# Side-chain swaps in a minibinder against a Segatella copri nucleotidyltransferase domain protein

The target is a nucleotidyltransferase domain protein from Segatella copri.

Target sequence: MQKIGCISAKHSSKLDVLHSICTIFAVETKTIIMKSREYYISLITSHAEELKKNFGIKSLRLFGSVSRNEQKEGSDVDICVDMEPKMFLVVRLKRFLENLLECSVDIVRLHKHINPFLLKEIEHDGIYIIK

Starting binder sequence: PSELLRTVREMRRLMREMLERGTAGAYGLDFVEDGARTAATVLATAPPEERELRAAARDVRRILREIVRRMRQ

Predicted complex (target, then binder):
Amino acid sequence: MQKIGCISAKHSSKLDVLHSICTIFAVETKTIIMKSREYYISLITSHAEELKKNFGIKSLRLFGSVSRNEQKEGSDVDICVDMEPKMFLVVRLKRFLENLLECSVDIVRLHKHINPFLLKEIEHDGIYIIK
Amino acid sequence: PSELLRTVREMRRLMREMLERGTAGAYGLDFVEDGARTAATVLATAPPEERELRAAARDVRRILREIVRRMRQ
Repeated sequence: MQKIGCISAKHSSKLDVLHSICTIFAVETKTIIMKSREYYISLITSHAEELKKNFGIKSLRLFGSVSRNEQKEGSDVDICVDMEPKMFLVVRLKRFLENLLECSVDIVRLHKHINPFLLKEIEHDGIYIIK
Repeated sequence: PSELLRTVREMRRLMREMLERGTAGAYGLDFVEDGARTAATVLATAPPEERELRAAARDVRRILREIVRRMRQ
């Protein structure tokens, strides 16, 4: 620790620590920037019983760009739910999921007059997390 | 703000977005009508001194009536 000189043992020790810190920081920075589809699935799965109990969710699917692993930084997470048409519950669900996932969430509720092109996308790309 | 007030304000924000973007169809008429019933319940049960809550609920009801009107055209 008291070694002098740029290349001495103290500088070498500090360089090794700094190199290790920079390596760890670089790896963690990459991970933080790119959240995977599996990251979102795991988080939602770990709260599935709470979601069913508190929001009456009969089913939940991930769809859209995240379901295809095509998300970019800042992408919304698109969630399709089968649940009662209770606006109070849907608003609270959106807030819960946005807090859980730390990103913007778009919720589509299944109903009989849903846009058929949107439904086709959900059926094609949708990944059931709660069924 | 209370949990109820926060939720009613978020309902108002969603309703305004639905009206502006014409996206009520993504949610369904039954969803919009439920919002109207919720706003009516808040107005029927909230004390008069809960002025912000009651104002937000009146806004929700007003916006939902316009959304329903447009969906039925």

All structures and binding outcomes here come from computed models of the complex, and none is measured.

## Step 1: G28S and D34M

Swapping in G28S and D34M puts the binder far behind the start in the prediction, and neither is kept. Loop residue G28 only grazes the target's H111. D34, on helix 3, lies against target P85 and K86, forms a salt bridge with K86 and hydrogen-bonds to the M87 backbone. Methionine cannot replace those polar contacts, a plausible cause, although the variant has no reliable pose to inspect.

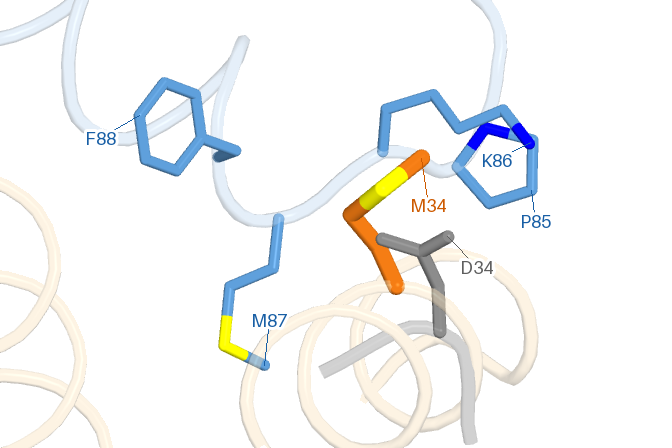
D34M overlaid on the earlier pose by target P85, K86 and M87, with the old side chain gray, the new one orange and target residues blue. Here and below, any dashes link polar atoms that lie close in one sampled model; the text counts only contacts that most of the models share.

## Step 2: L4F and G28K

L4F with G28K ranks about level with the start, which stays in place. On helix 1, phenylalanine meets target F88 as leucine did, and the new lysine rests against target H111. Binder T7 and L64 gain packing, while T7 loses its hydrogen bond and binder E10 and D34 lose their salt bridges. These changes may offset each other.

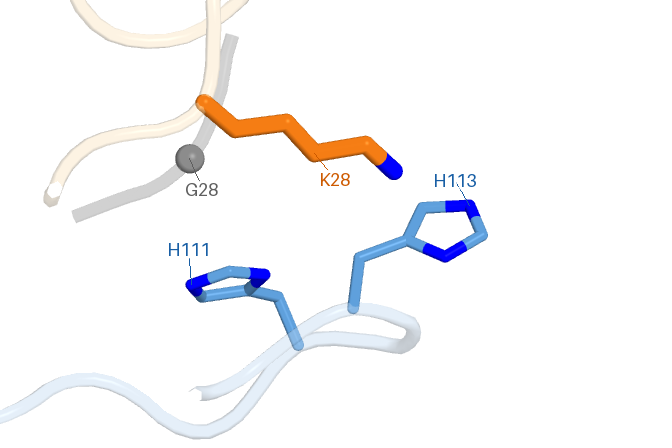
G28K beside target H111 and H113.

## Step 3: M11K and G25H

The pair M11K and G25H underperforms badly in silico and is dropped. M11, on helix 1, sits against the target's hydrophobic M87, F88 and V91, whereas G25 on helix 2 only brushes target H111 and H113. The variant cannot be placed with confidence, but putting a charge in that nonpolar patch seems the likelier problem.

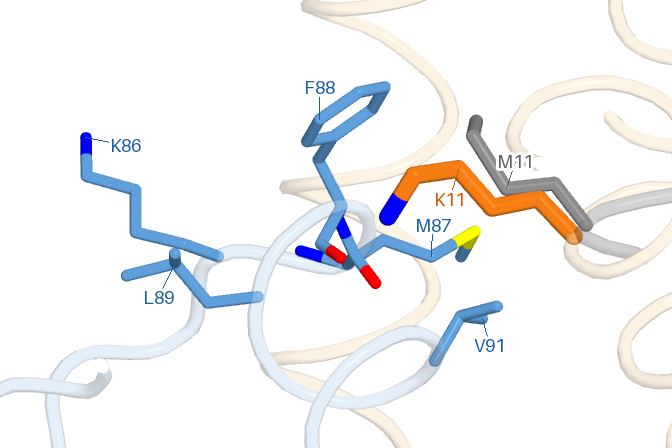
M11K overlaid on the earlier pose, near target M87, F88 and V91.

## Step 4: G25E and A26R

G25E and A26R together come out ahead in the prediction and give the best design so far. On helix 2, the backbone hydrogen bond to target H111 passes from position 26 to 25. R26 lies against target V108 and pairs its backbone with that of R109. Binder Y27 now meets target V90 and I107 and hydrogen-bonds to the I107 backbone.

This closer fit along the target's strand appears to outweigh the loss of binder T7's contacts with target R92 and R95 and of binder D34's salt bridge. Neither swap is tested alone.

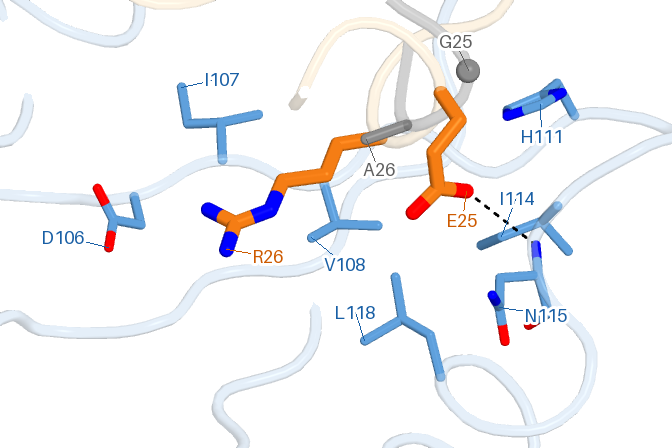
A26R and G25E near target D106, I107, V108 and H111.

## Step 5: E3K and V32K

Adding E3K and V32K ranks far worse, so both are discarded. E3, on helix 1, forms a salt bridge with target R95, which a lysine would be expected to repel. V32 scarcely reaches target M87, and a charge there might instead disturb the packing of helix 3. With no dependable pose, the two explanations cannot be separated.

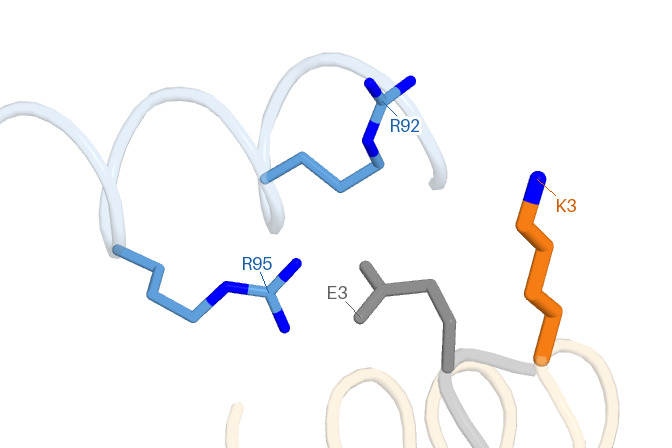
E3K overlaid on the earlier pose, beside target R92 and R95.

## Step 6: E10M and D30Q

E10M plus D30Q makes little difference in silico and is not carried forward. Binder M10 keeps the packing against target V91 and R95, and binder Q30 stays on target P85. Their salt bridges to target R95 and R109 disappear, as does that of binder E3, suggesting that these charge pairs are dispensable while the packing holds.

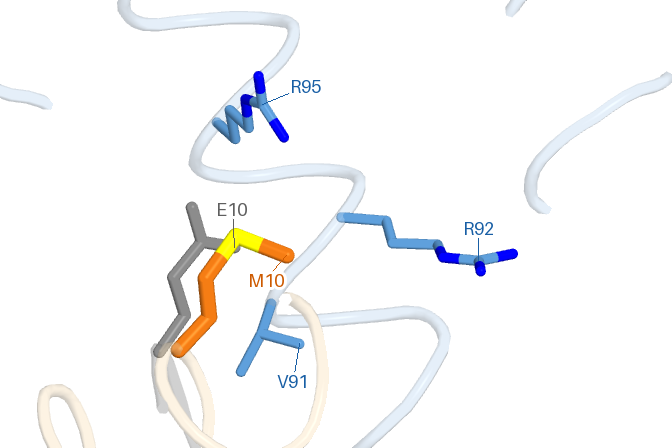
E10M near target V91, R92 and R95.

## Step 7: R6Y and D34V

With R6Y and D34V, the design falls far behind in the prediction and is set aside. Tyrosine removes a positive charge from beside target R95, which might seem helpful. Valine, however, cannot accept the hydrogen bond from the target's M87 backbone, and it suits helices poorly. No trustworthy pose emerges, but the parallel with step 1 casts suspicion on position 34.

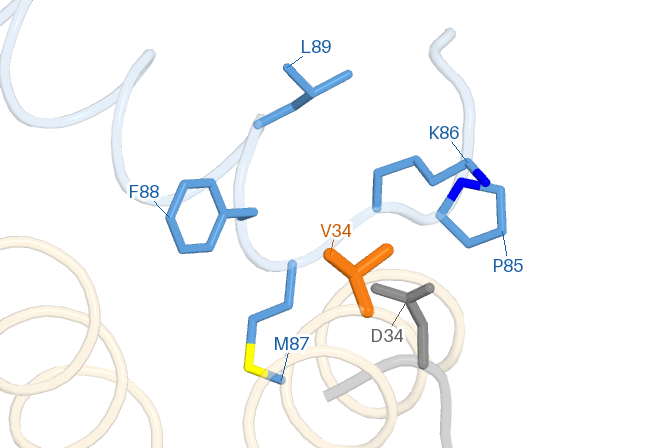
D34V overlaid on the earlier pose, by target P85, K86 and M87.

## Step 8: Y27W and G35W

The swaps Y27W and G35W rank far worse and are not retained. Binder Y27 fits against target V90 and I107 and bonds to the I107 backbone, while G35 on helix 3 just skims target M87. Tryptophan lacks tyrosine's hydroxyl and may be too large at either site, though the model offers no convincing pose to confirm crowding.

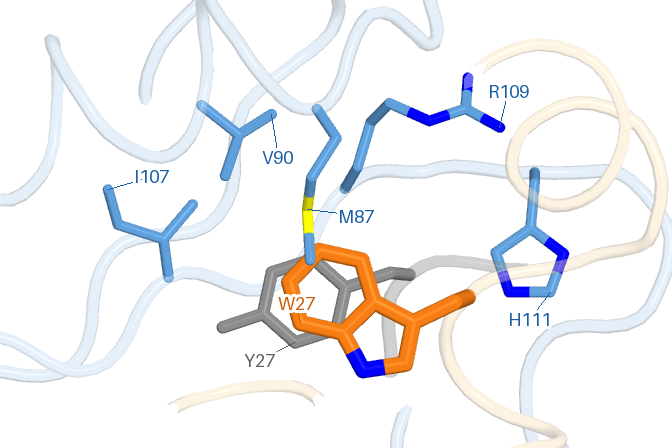
Y27W among target V90, I107 and R109.

## Step 9: E3W and G28Q

E3W combined with G28Q underperforms by a wide margin in silico, leaving the step 4 design in front. Tryptophan removes binder E3's pairing with target R95, and glutamine replaces a flexible loop glycine near target R109 and H111. Yet step 6 tolerates losing that bridge, and step 2 tolerates lysine at 28. The contacts do not explain why this variant finds no reliable pose.

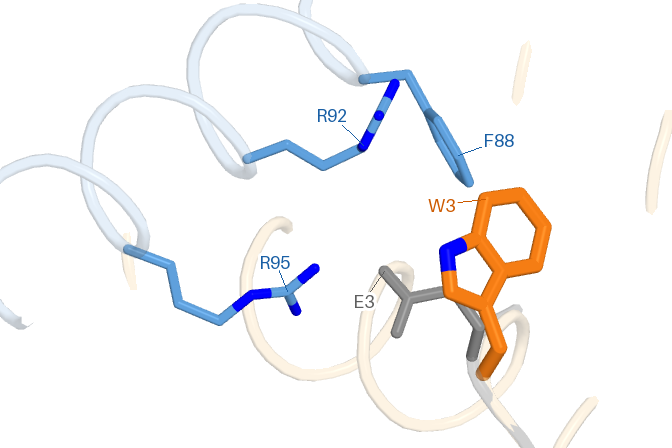
E3W overlaid on the earlier pose, near target F88, R92 and R95.

## Step 10: T7I and D34N

T7I and D34N roughly tie with the best design so far in the prediction and are not adopted. Binder I7 still touches target F88. Binder N34 retains both the packing on target P85 and K86 and the hydrogen bond to the M87 backbone, although some contacts elsewhere lapse. Position 34 therefore seems to need a hydrogen-bond acceptor more than a negative charge.

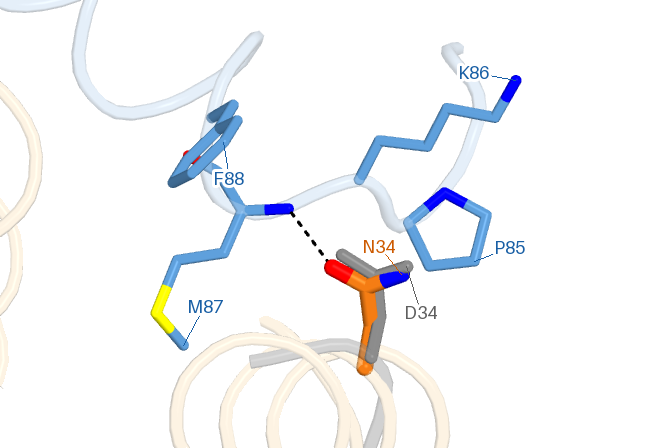
D34N beside target P85, K86 and M87.

## Step 11: T7S and E10D

The ranking is essentially unchanged by T7S and E10D, so the step 4 design remains. Binder S7 keeps target F88 and adds a hydrogen bond to R92. The shorter D10 stops packing against target R95 but preserves the salt bridge and its contact with V91. Both helix 1 positions appear to accept smaller side chains.

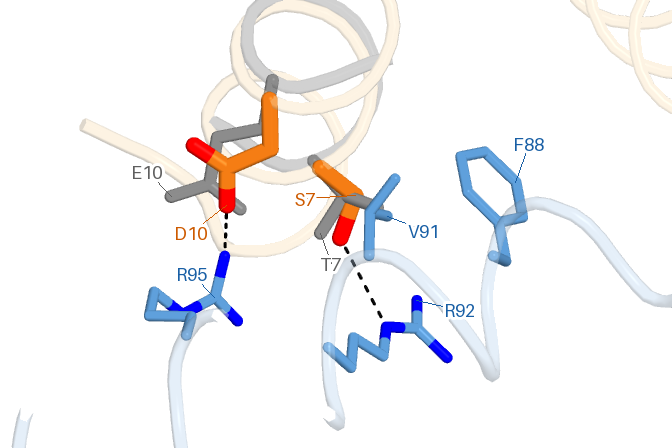
T7S and E10D facing target F88, V91, R92 and R95.

## Step 12: E10D and E25G

E10D with E25G outperforms the best design so far in silico, and both swaps are kept. Binder D10 again touches target V91 and pairs with R95. The restored G25 maintains the backbone hydrogen bond to target H111, and binder G28 gains its own.

Since E10D brings no gain alongside T7S, glycine may be helping the backbone settle against target H111, though this is not isolated. The result also shows that the advance in step 4 can be sustained without glutamate at 25.

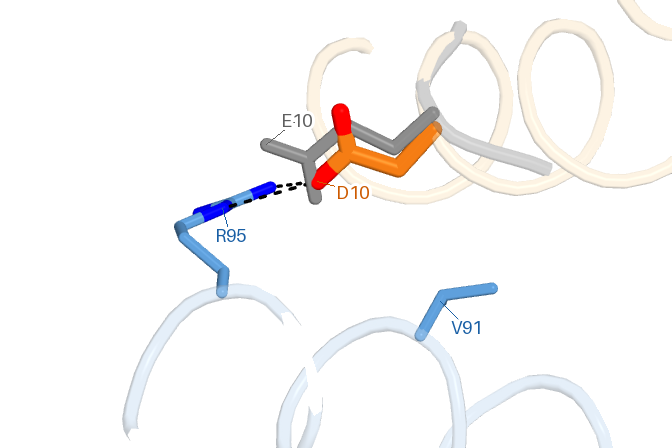
E10D beside target V91 and R95.

## Step 13: D10E and Y27Q

D10E and Y27Q come out far behind in the prediction and are rejected. The binder shifts its pose, and neither position holds a lasting target contact. Binder L14 also leaves target V91, and binder G28 loses its bond to target H111. Glutamate at 10 serves in earlier designs, so losing the tyrosine ring against target V90 and I107 is the more probable cause.

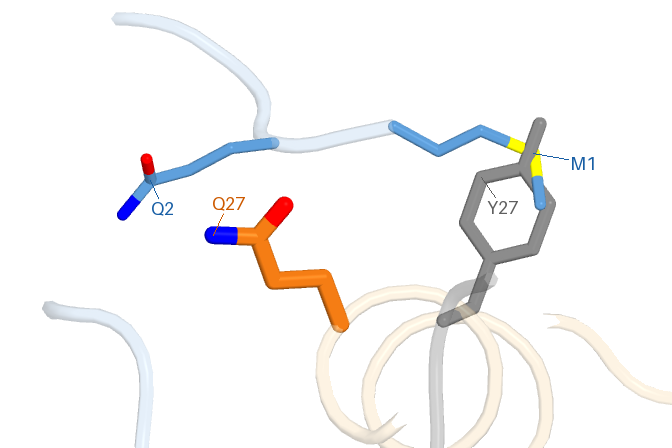
Y27Q with the old binder overlaid on the new pose, near target M1 and Q2.

## Step 14: E3W and D34I

The variant carrying E3W and D34I ranks far worse and goes no further. Binder E3 pairs with target R92 and R95 before the swap, and binder D34 bonds to the target's M87 backbone. Neither replacement can do the same, and the pose becomes uncertain. Both E3W and a nonpolar residue at 34 feature in earlier setbacks, so either could be responsible.

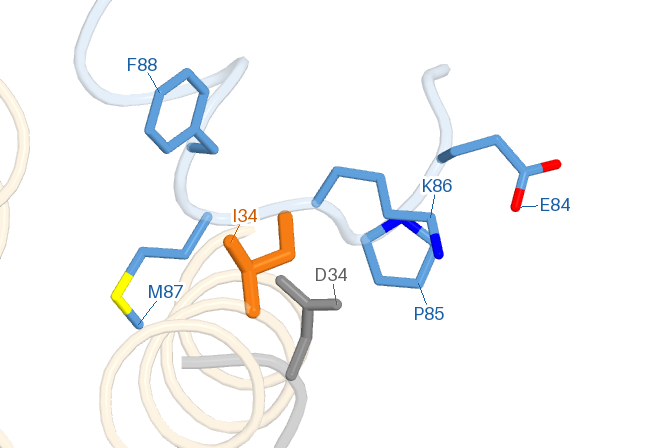
D34I overlaid on the earlier pose, by target P85, K86 and M87.

## Step 15: R26E and Y27F

R26E and Y27F underperform in silico, so the step 12 design stands. Binder R26 has a salt bridge to target D106, packing on V108 and backbone pairing with R109; E26 exchanges these for a backbone bond to target H111. Without the hydroxyl, binder F27 makes only glancing contacts. Repulsion from target D106 and the lost bond to the I107 backbone may both loosen helix 2 from the strand.

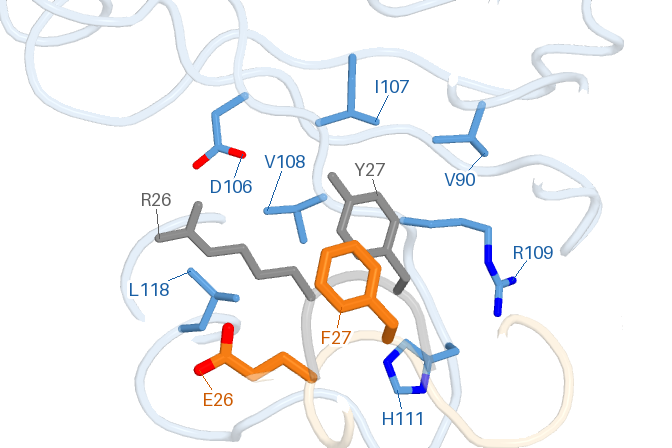
R26E and Y27F near target D106, I107, V108 and R109.

## Step 16: M15L and F31E

M15L together with F31E ranks worse and is left out. Binder F31 covers target P85, K86, M87 and V90, whereas glutamate keeps P85 and turns to R109 for a salt bridge. Binder L15 hardly reaches target M87, and binder R26 loses its backbone pairing. The new charge pair and extra packing on target F88 apparently cannot compensate for the reduced cover of M87.

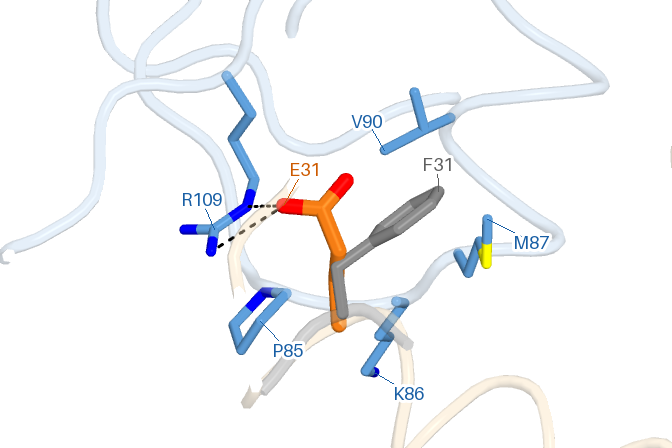
F31E among target P85, M87, V90 and R109.

## Step 17: R21N and G25P

The prediction places R21N with G25P behind the best design so far, and neither is retained. Asparagine gives up the salt bridge from R21, on helix 1, to target D106. Proline preserves the backbone bond to target H111 but restricts the backbone's shape. The lost charge pair, strain in helix 2, or both could account for the decline.

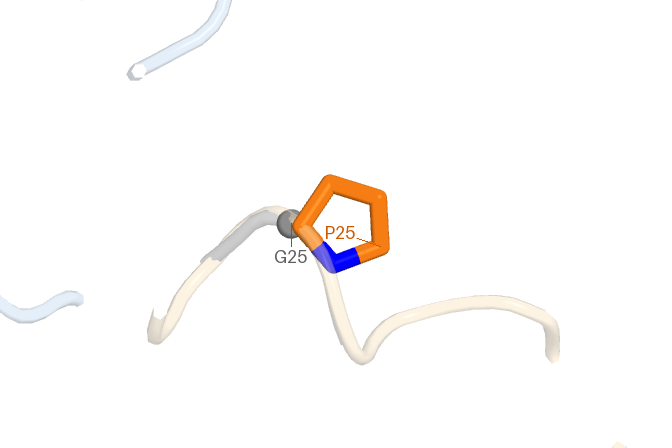
G25P, with no target residue close enough to be drawn.

## Step 18: Y27W and F31Y

Y27W and F31Y underperform heavily in silico and are dropped. Both rings keep their packing partners, but binder W27 lacks the bond to the target's I107 backbone. Binder R26 loses its backbone pairing with target R109, and binder L14 leaves target V91. Poorer alignment along the strand is a possible reason, although the contacts only partly explain so large a drop.

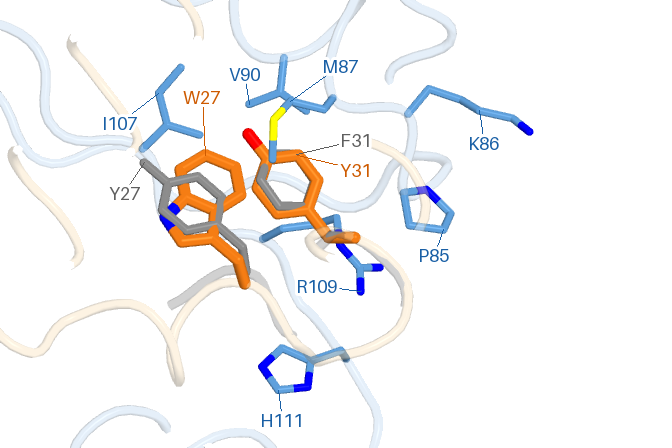
F31Y and Y27W near target P85, M87, V90 and I107.

## Step 19: D34E and I63M

D34E and I63M come out ahead in the prediction, and both are kept. Binder E34 preserves the packing on target P85 and K86 and the bond to the M87 backbone. Position 63, on helix 4, has no persistent target contact before or after. Binder V8, M11 and T38 gain packing against target F88, perhaps because the longer acid or a change within the bundle adjusts how the helices sit. Neither swap can take sole credit.

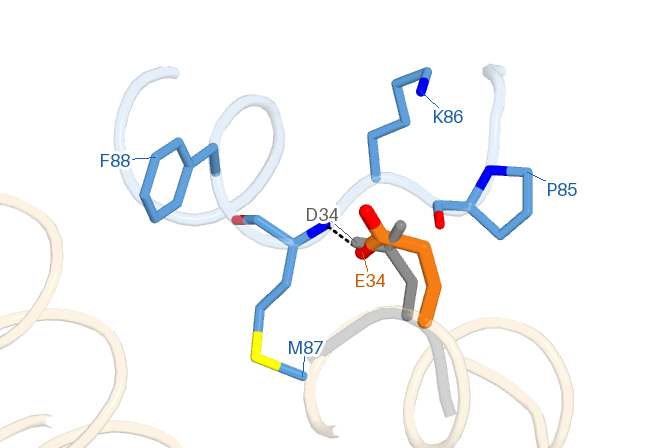
D34E beside target P85, K86, M87 and F88.

## The design with E10D, A26R, D34E and I63M

The step 19 design is the best overall. It ranks far better than the start, and its interface is predicted with confidence.

Final binder sequence: PSELLRTVRDMRRLMREMLERGTAGRYGLDFVEEGARTAATVLATAPPEERELRAAARDVRRMLREIVRRMRQ

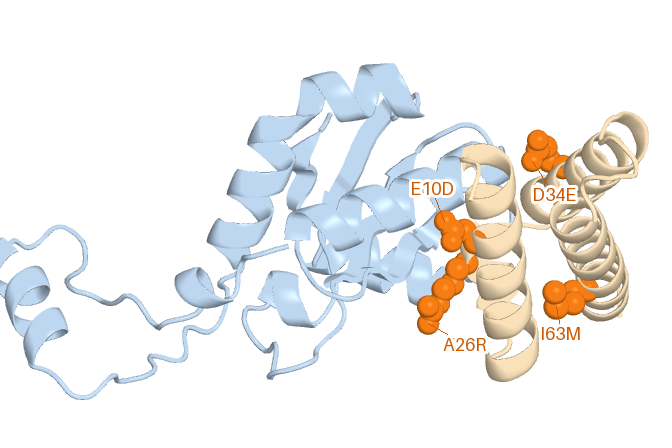
The whole final complex, with the target pale blue, the binder pale orange and side chains that differ from the start as orange spheres.

## What this target wants from a binder

The predictions favor nonpolar cover for the target's M87, F88, V90 and V91, supplied by binder M11, L14, M15 and F31, with L4, T7, V8 and T38 around F88. Along the target's strand they favor binder R26, which pairs with target D106 and the R109 backbone, and binder Y27, which combines ring packing with a bond to the target's I107 backbone. Glycines at binder positions 25 and 28 suit the backbone contacts with target H111.

At binder position 34, the models prefer a side chain that can accept a hydrogen bond from the target's M87 backbone: aspartate, asparagine or, in the best design, glutamate. Binder positions 7, 10 and 30 are more forgiving, while E3 is safest retained.

Because the swaps come in pairs, what to avoid remains an inference. The predictions disfavor binders with a nonpolar residue at 34, a charge at 11 or 31, an acid at 26, lysine or tryptophan at 3, or any of the tested replacements for Y27.